The target is the bacterial large ribosomal subunit protein uL24: MARIKKGDTVAILGGKDKGKTGKVLQVWPETERALVERINLVKHFERRSQQNQAGGIVEREGAIALAKLAPVCPKCQKPARVGWRVSGTDEKRRICRRCQEPL

The starting design is a helical minibinder of 89 residues: HHYNVAAIADFLTELAYLAEKYAGDESKKKARRLKRKLIKAYKKIRKNQSKRGARKFLKNARKLLKELKKANKEMAEYFFKALDEVMAQ

Here is the predicted structure of the unmutated complex.
């Protein structure tokens, strides 16, 4: 049912990261946002902590709108326009509209 | 008067992810409960610019950041400042 799911490889369709790809780390349907690996990196300064003994500047993924993402079709190797196919068991599945393969 | 819904959505998304990743075991159940309250408040702000929703969002975000502070003080302090900036718009 969701167009973008955690674990998808997605392409960035706009903004400063347009044209890049990355793996979806988390999807937040309630805010229509996702975090995508190494996309929209935001710099922070972190002092020493239990999780960062060295401290220093750390980059982390910032939120990105789901509308800016498209899943990458594994067959076409390009950003897909998502289609939907209902099987005889009524299970709805994402497909690539270009090649009709499962996403 | 006019809350920046997009900025609040970004903040909530980033905070929720960090809390899920960095909250200690004893804090995880409380963090999930606070996350649900934040989403509910965010929806009220999104729907009708609710001042009551904004007050609840601020209150519960501060509580969640207090839990996160137990695991990572510097990160929590960054988000405390970001919260004030986001909600002042």

The site combines strand residues of the target, among them Trp28, Arg33, Leu35 and His44, with a helical turn carrying Glu30 and Thr31. Helix 1 of the binder lies across target Trp28, Thr31, Arg33 and Ala63. Helix 2 meets the helical turn, while helix 4 reaches target His44, Glu46 and Arg60. Nothing here is measured in a laboratory: every structure and every effect is a computed prediction.

## Round 1: Ile39→His

With Ile39→His in helix 2, the design is expected to be a weaker binder. The isoleucine rests against target Glu30, whereas the histidine variant cannot be placed reliably on the target. A polar ring may be a poor substitute for a branched hydrocarbon here, though without a dependable structure this remains conjecture.

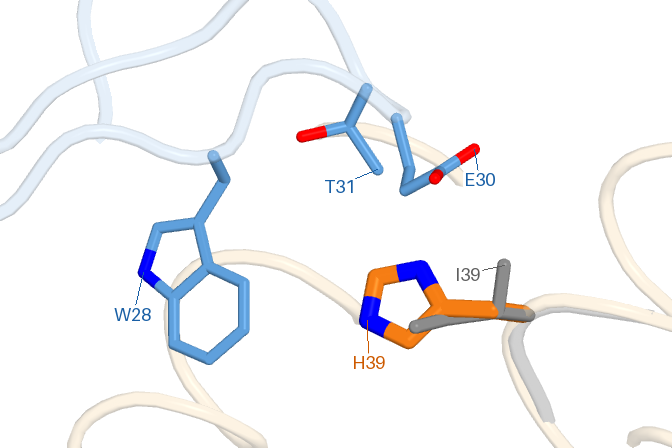
Ile39→His, overlaid on the earlier pose near target Trp28, Glu30 and Thr31, with the old side chain gray, the new one orange and target residues blue. In every panel, a dashed line is a polar contact in that particular model; the text follows the consensus of the predictions, so the two can differ.

## Round 2: Tyr42→Ser

Tyr42→Ser, one turn along helix 2, ranks worse than the start. Tyrosine covers target Thr31, and serine is probably too short to do so. The variant's position on the target is again uncertain, and the starting design stands.

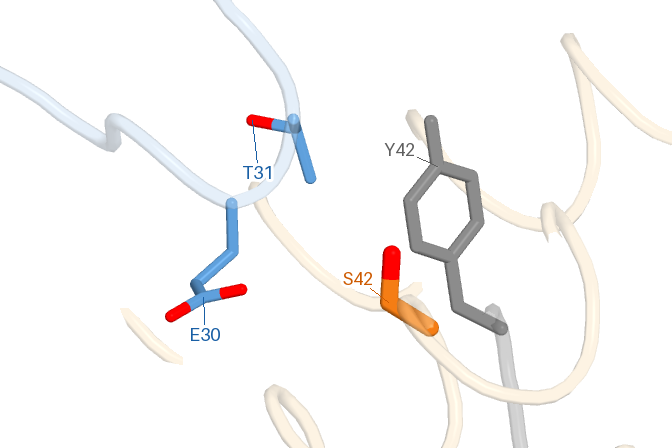
Tyr42→Ser, overlaid on the earlier pose beside target Glu30 and Thr31.

## Round 3: Phe79→Tyr

Phe79→Tyr in helix 4 gives a design predicted to bind far more tightly. Phenylalanine has no consistent partner on the target, and tyrosine only grazes target His44.

The larger changes lie in helix 1. Binder Glu14 forms a salt bridge with target Arg60, and binder Tyr17 settles against target Trp28 and Arg60. Meanwhile, binder Asp10 and Glu14 let go of target Ala63, and binder Ala16 eases off target Trp28. The added hydroxyl may therefore act indirectly, by favoring a different seating of the binder. This variant becomes the best design so far.

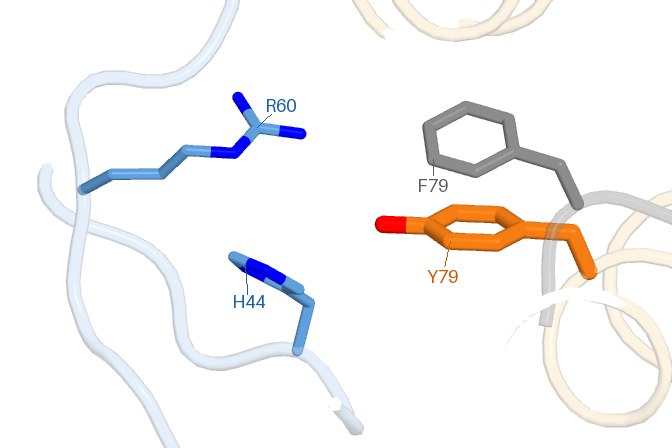
Phe79→Tyr with target His44 and Arg60.

## Round 4: Phe11→Leu

The replacement Phe11→Leu in helix 1 is computed to be unfavorable. Neither side chain keeps contact with the target, yet binder Tyr17 leaves target Trp28 and Arg60, while the helix picks up contacts with target Thr31, Gly62 and Ala63. Phe11 may support the helix from within the binder, but direct contacts do not explain the result.

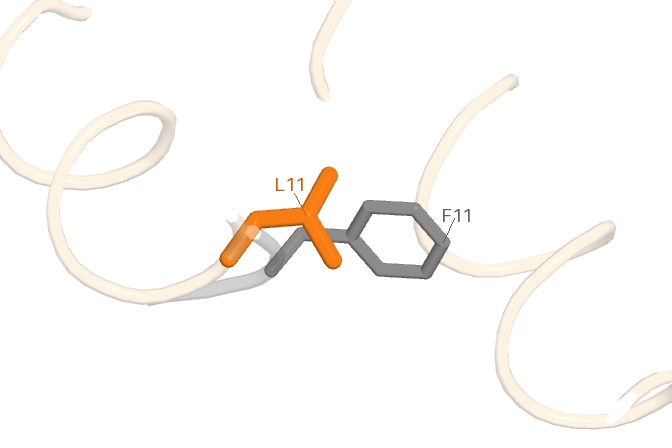
Phe11→Leu, with no target residue near enough to show.

## Round 5: Glu14→Lys

Glu14→Lys in helix 1 ranks far worse than the best design so far. The glutamate pairs with target Arg60, whereas the lysine lies against target His44, and binder Tyr17 also loses its hold on the arginine. The likely cause is a positive charge introduced beside a basic part of the target.

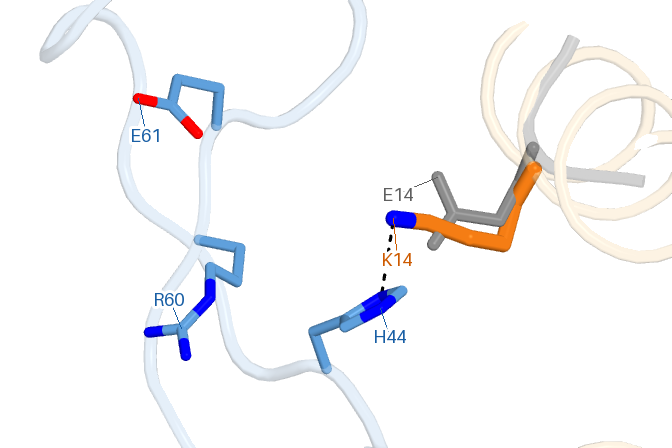
Glu14→Lys with target His44, Arg60 and Glu61.

## Round 6: Ala6→Gly

Ala6→Gly, early in helix 1, leaves the ranking essentially unchanged. Both residues form a hydrogen bond to target Arg33 through the binder's backbone, an interaction that needs no side chain. The methyl group appears dispensable, but alanine stays.

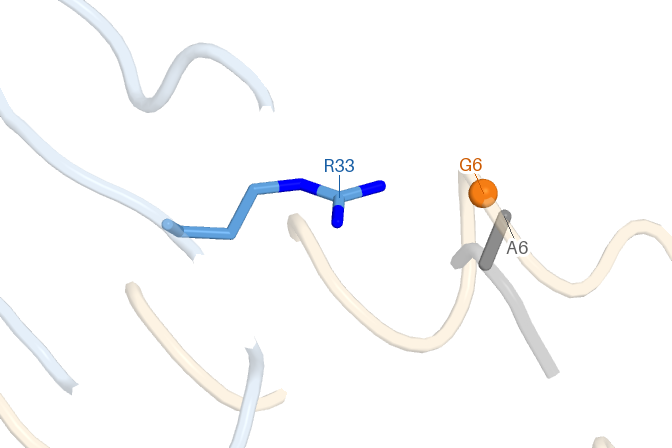
Ala6→Gly beside target Arg33.

## Round 7: Thr13→Trp

After Thr13→Trp, the design is expected to be a much weaker binder. In the middle of helix 1, threonine nestles among target Trp28, Arg33 and Ala63 and forms a hydrogen bond to target Thr31. No reliable arrangement emerges for the tryptophan variant. Its indole is probably too large for so enclosed a space.

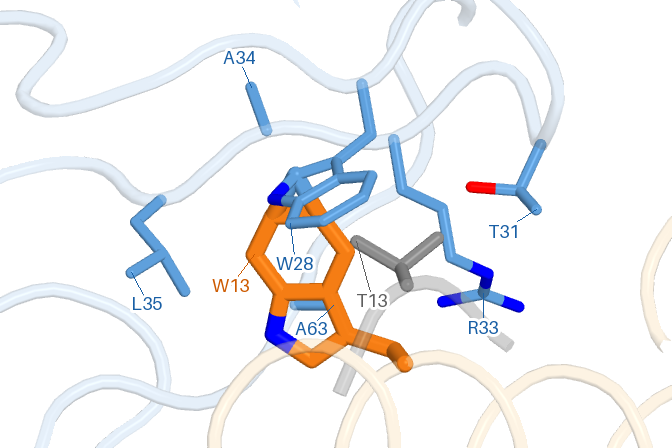
Thr13→Trp among target Trp28, Thr31, Arg33, Leu35 and Ala63.

## Round 8: Tyr17→Thr

Tyr17→Thr in helix 1 is computed to be strongly unfavorable. Tyrosine spans target Trp28, Leu35 and Arg60, while threonine scarcely reaches the tryptophan. The salt bridge from binder Glu14 to target Arg60 also disappears. This broad patch seems to need the area of an aromatic ring, which a short, branched side chain cannot supply.

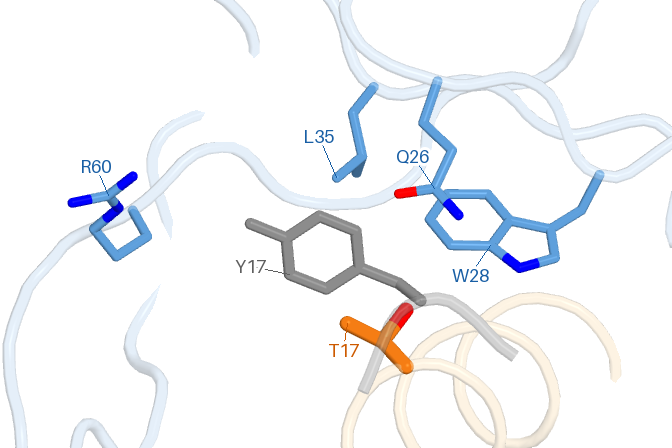
Tyr17→Thr with target Gln26, Trp28, Leu35 and Arg60.

## Round 9: Met75→Arg

With Met75→Arg in helix 4, the design is predicted to bind more weakly. Methionine brushes target Phe45, whereas arginine lies against target Arg60, bringing like charges together. The binder shifts, gaining helix 1 contacts with target Thr31, Leu35 and Ala63 but losing those that its Glu14 and Tyr17 acquired in round 3. Repulsion may contribute to the movement.

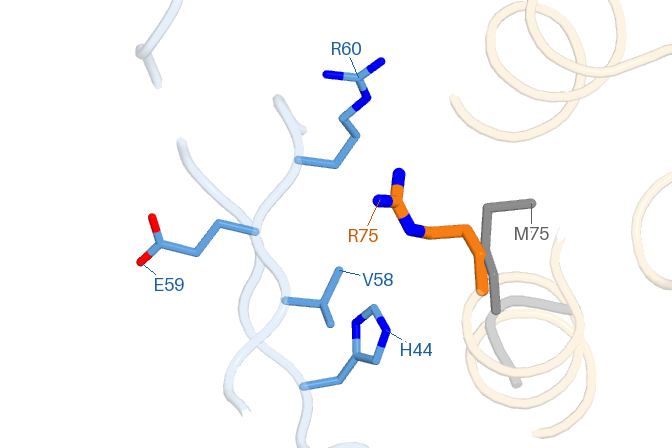
Met75→Arg near target His44 and Arg60, with the old binder overlaid on the new pose.

## Round 10: Asn72→Ser

Asn72→Ser, in the loop before helix 4, ranks better. Asparagine skims target Glu46 and Arg47, and serine makes an equally faint contact with target Phe45. Target Arg60 parts from binder Glu14 and Tyr17 and now lies near the like charge of binder Lys21.

These contacts do not account for the gain, although a smaller residue may let the loop settle differently. The salt bridge to target Arg60 is evidently not essential. Ser72 joins Tyr79 in the best design so far.

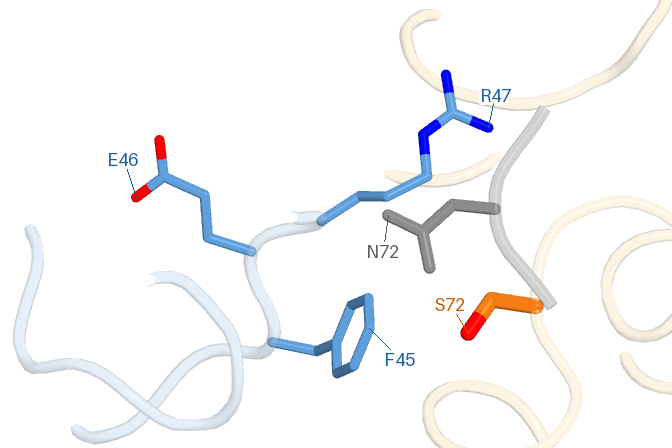
Asn72→Ser with target Phe45, Glu46 and Arg47.

## Round 11: Met75→Tyr

Met75→Tyr is expected to make a far weaker binder. Methionine now sits against target Phe45, and tyrosine keeps that contact while adding target Glu46. Binder Tyr17 also regains target Arg60. However, binder Tyr22 and Tyr79 lose their hydrogen bonds to the target backbone at Arg47 and Phe45, respectively, and binder Arg46 loses a salt bridge with target Glu32. The rigid ring seems to fit at the expense of other interactions.

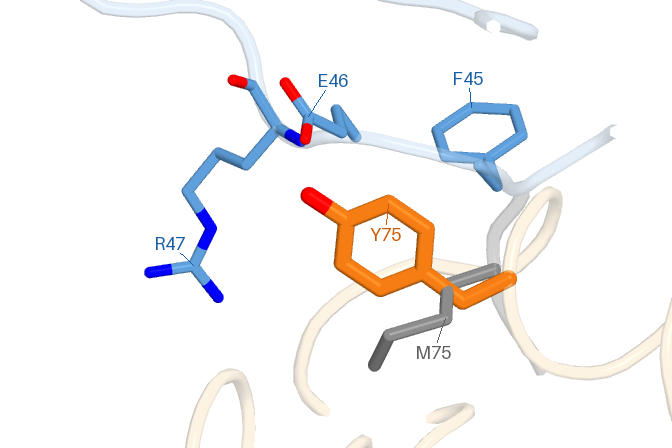
Met75→Tyr with target Phe45, Glu46 and Arg47.

## Round 12: Glu14→Asp

The replacement Glu14→Asp ranks worse. In the best design so far, glutamate lies along target His44 and forms a hydrogen bond with it, while aspartate hardly meets that residue. Since the charge is the same, the loss probably reflects the reach of a side chain that is one methylene shorter.

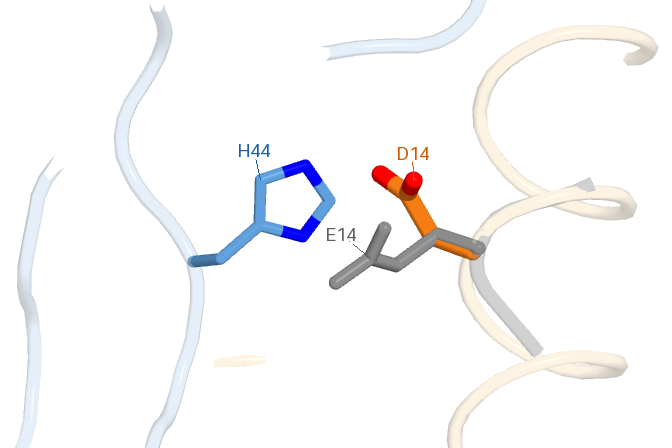
Glu14→Asp beside target His44.

## Round 13: Leu38→Met

Leu38→Met in helix 2 is computed to be roughly neutral. Neither residue has a lasting contact with the target, which may explain the tolerance. A salt bridge appears between binder Lys21 and target Glu46 without evident benefit, and leucine is retained.

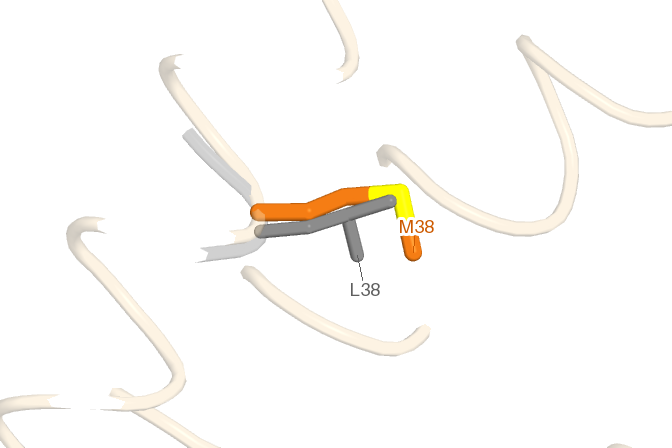
Leu38→Met, with no target residue close enough to draw.

## Round 14: Asp10→Lys

With Asp10→Lys in helix 1, the design is predicted to bind much more weakly. Aspartate forms a salt bridge with target Arg33, whereas lysine has only glancing contact with target Arg33 and Ala63. Binder Glu14 and Tyr17 return to target Arg60, and binder Lys21 is no longer close to it, but this does not compensate. The charge pair at position 10 appears to matter far more.

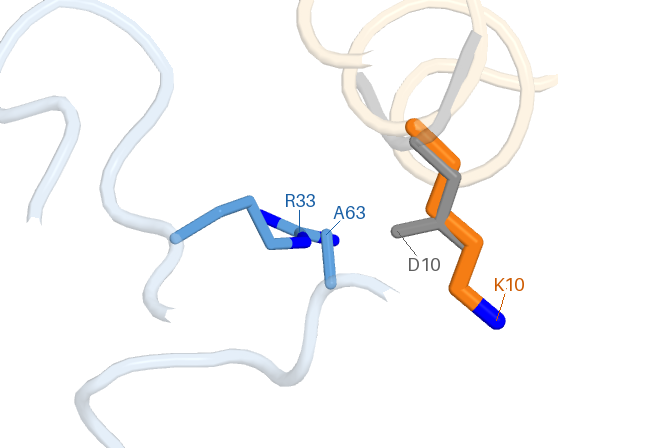
Asp10→Lys with target Arg33 and Ala63.

## Round 15: Met75→Lys

Met75→Lys ranks far worse. Contact with target Phe45 gives way to a salt bridge with target Glu46, but the new charge also lies near target Arg60. The binder shifts, breaking the hydrogen bonds from its Glu14 to target His44 and from its Tyr22 to the backbone of target Arg47. Taken with arginine and tyrosine, lysine suggests that this position suits a side chain both uncharged and flexible.

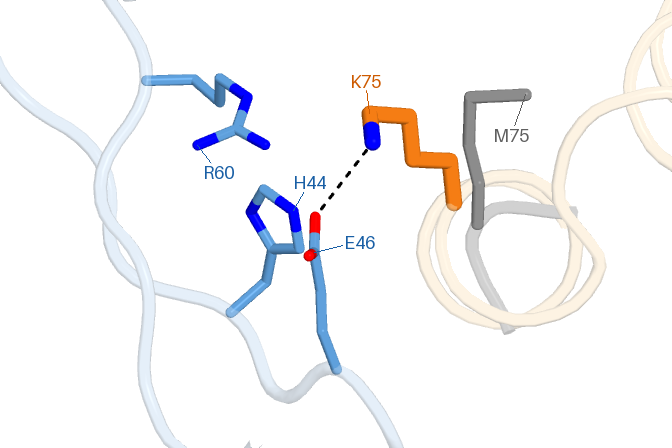
Met75→Lys near target His44, Glu46 and Arg60, with the old binder overlaid on the new pose.

## Round 16: Thr13→Val

Thr13→Val is computed to be unfavorable. Valine has nearly the shape of threonine and fits among the same target residues, but it cannot form the hydrogen bond to target Thr31. Elsewhere, binder Tyr17 trades target Trp28 for Arg60, and binder Glu20 loses a hydrogen bond to target Gln26. New contacts from binder Glu14 and Tyr78 do not make up the difference. Threonine's hydroxyl thus seems to count along with its size.

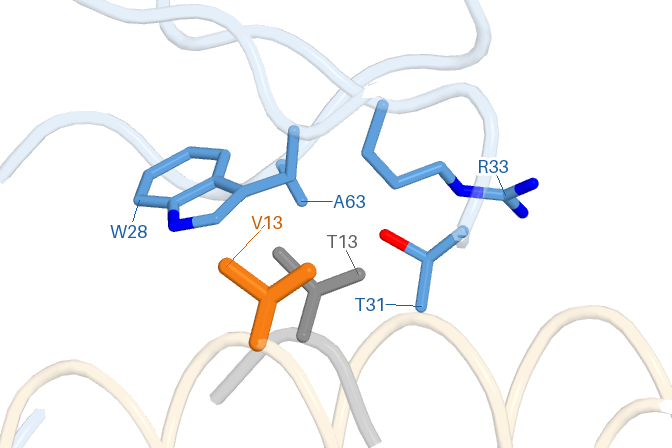
Thr13→Val among target Trp28, Thr31, Arg33 and Ala63.

## Round 17: Ala16→Met

Ala16→Met in helix 1 is expected to give a stronger binder. Alanine only just reaches target Trp28, while methionine lies against it, and binder Tyr78 gains contact with target Phe45. The long, polarizable side chain plausibly covers indole surface that a methyl group leaves open. Met16 is carried forward in the best design so far.

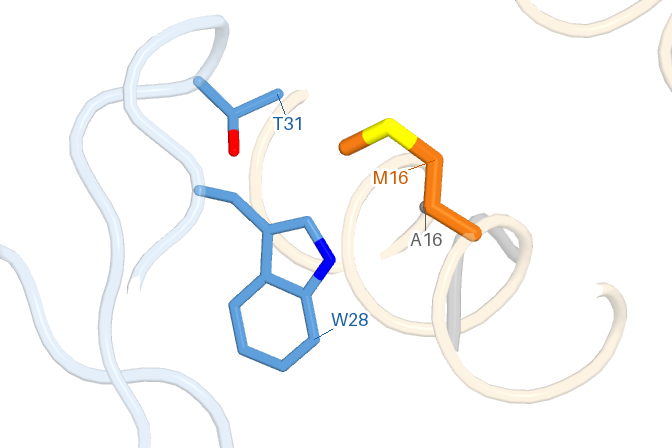
Ala16→Met with target Trp28 and Thr31.

## Round 18: Lys21→Ser

The helix 1 variant Lys21→Ser is predicted to bind more weakly. Lysine makes marginal contact with target Glu46, serine has no steady partner, and binder Ser72 loses its contact with target Arg47. Opposite charges attract even without close packing, so the lysine may contribute more than its light contact suggests.

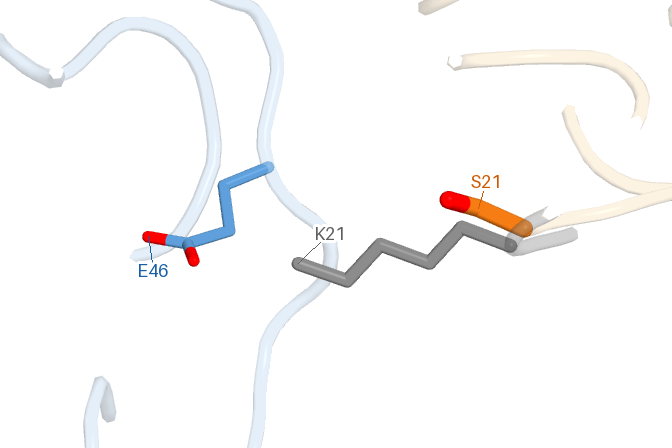
Lys21→Ser near target Glu46.

## Round 19: Arg46→Lys

Arg46→Lys in helix 2 ranks about the same. Arginine lightly touches target Glu30 and Glu32, while lysine forms a salt bridge with the latter. Either positive side chain seems adequate beside this acidic patch, and arginine is kept.

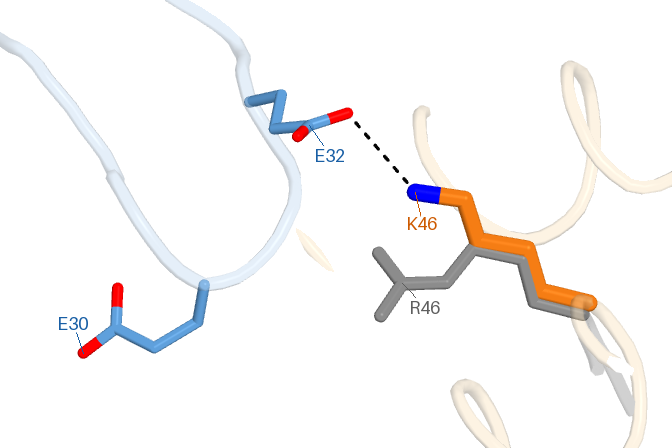
Arg46→Lys with target Glu30 and Glu32.

## What the target wants

The best design overall carries Ala16→Met, Asn72→Ser and Phe79→Tyr, ranks far better than the start, and has a confidently predicted interface.

Its sequence is: HHYNVAAIADFLTELMYLAEKYAGDESKKKARRLKRKLIKAYKKIRKNQSKRGARKFLKNARKLLKELKKASKEMAEYYFKALDEVMAQ

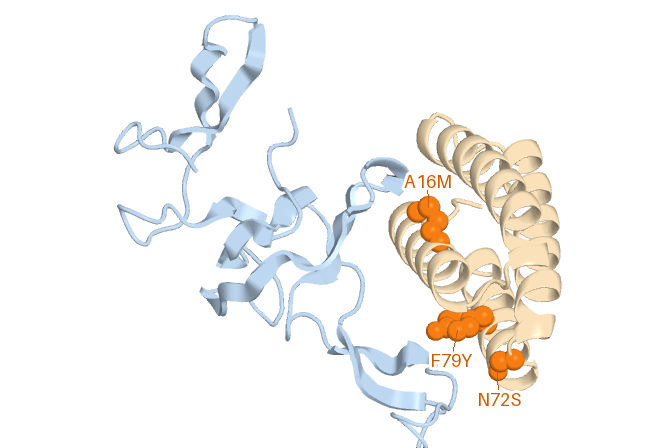
The final complex, with the target pale blue, the binder pale orange and side chains that differ from the start as orange spheres.

The predictions favor an interface built around helix 1. It needs an acid at position 10 for target Arg33, a small hydroxyl-bearing residue at 13 for target Thr31, and the reach of glutamate at 14 for target His44. Methionine at 16 and an aromatic ring at 17 cover target Trp28, and lysine is preferred to serine at 21. On helix 2, isoleucine at 39 and tyrosine at 42 suit the target's helical turn.

A second patch centers on target Phe45 and Arg47. Here the predictions favor a small serine at 72, a flexible, neutral methionine at 75 and tyrosine at 79, which, like binder Tyr22, forms a hydrogen bond to the target backbone.

They disfavor positive charge at binder positions 10, 14 and 75, large rings at 13 and 75, and smaller side chains at 14, 17 and 42. The same caution extends to binder Phe11, where leucine ranks worse even though neither residue keeps contact with the target.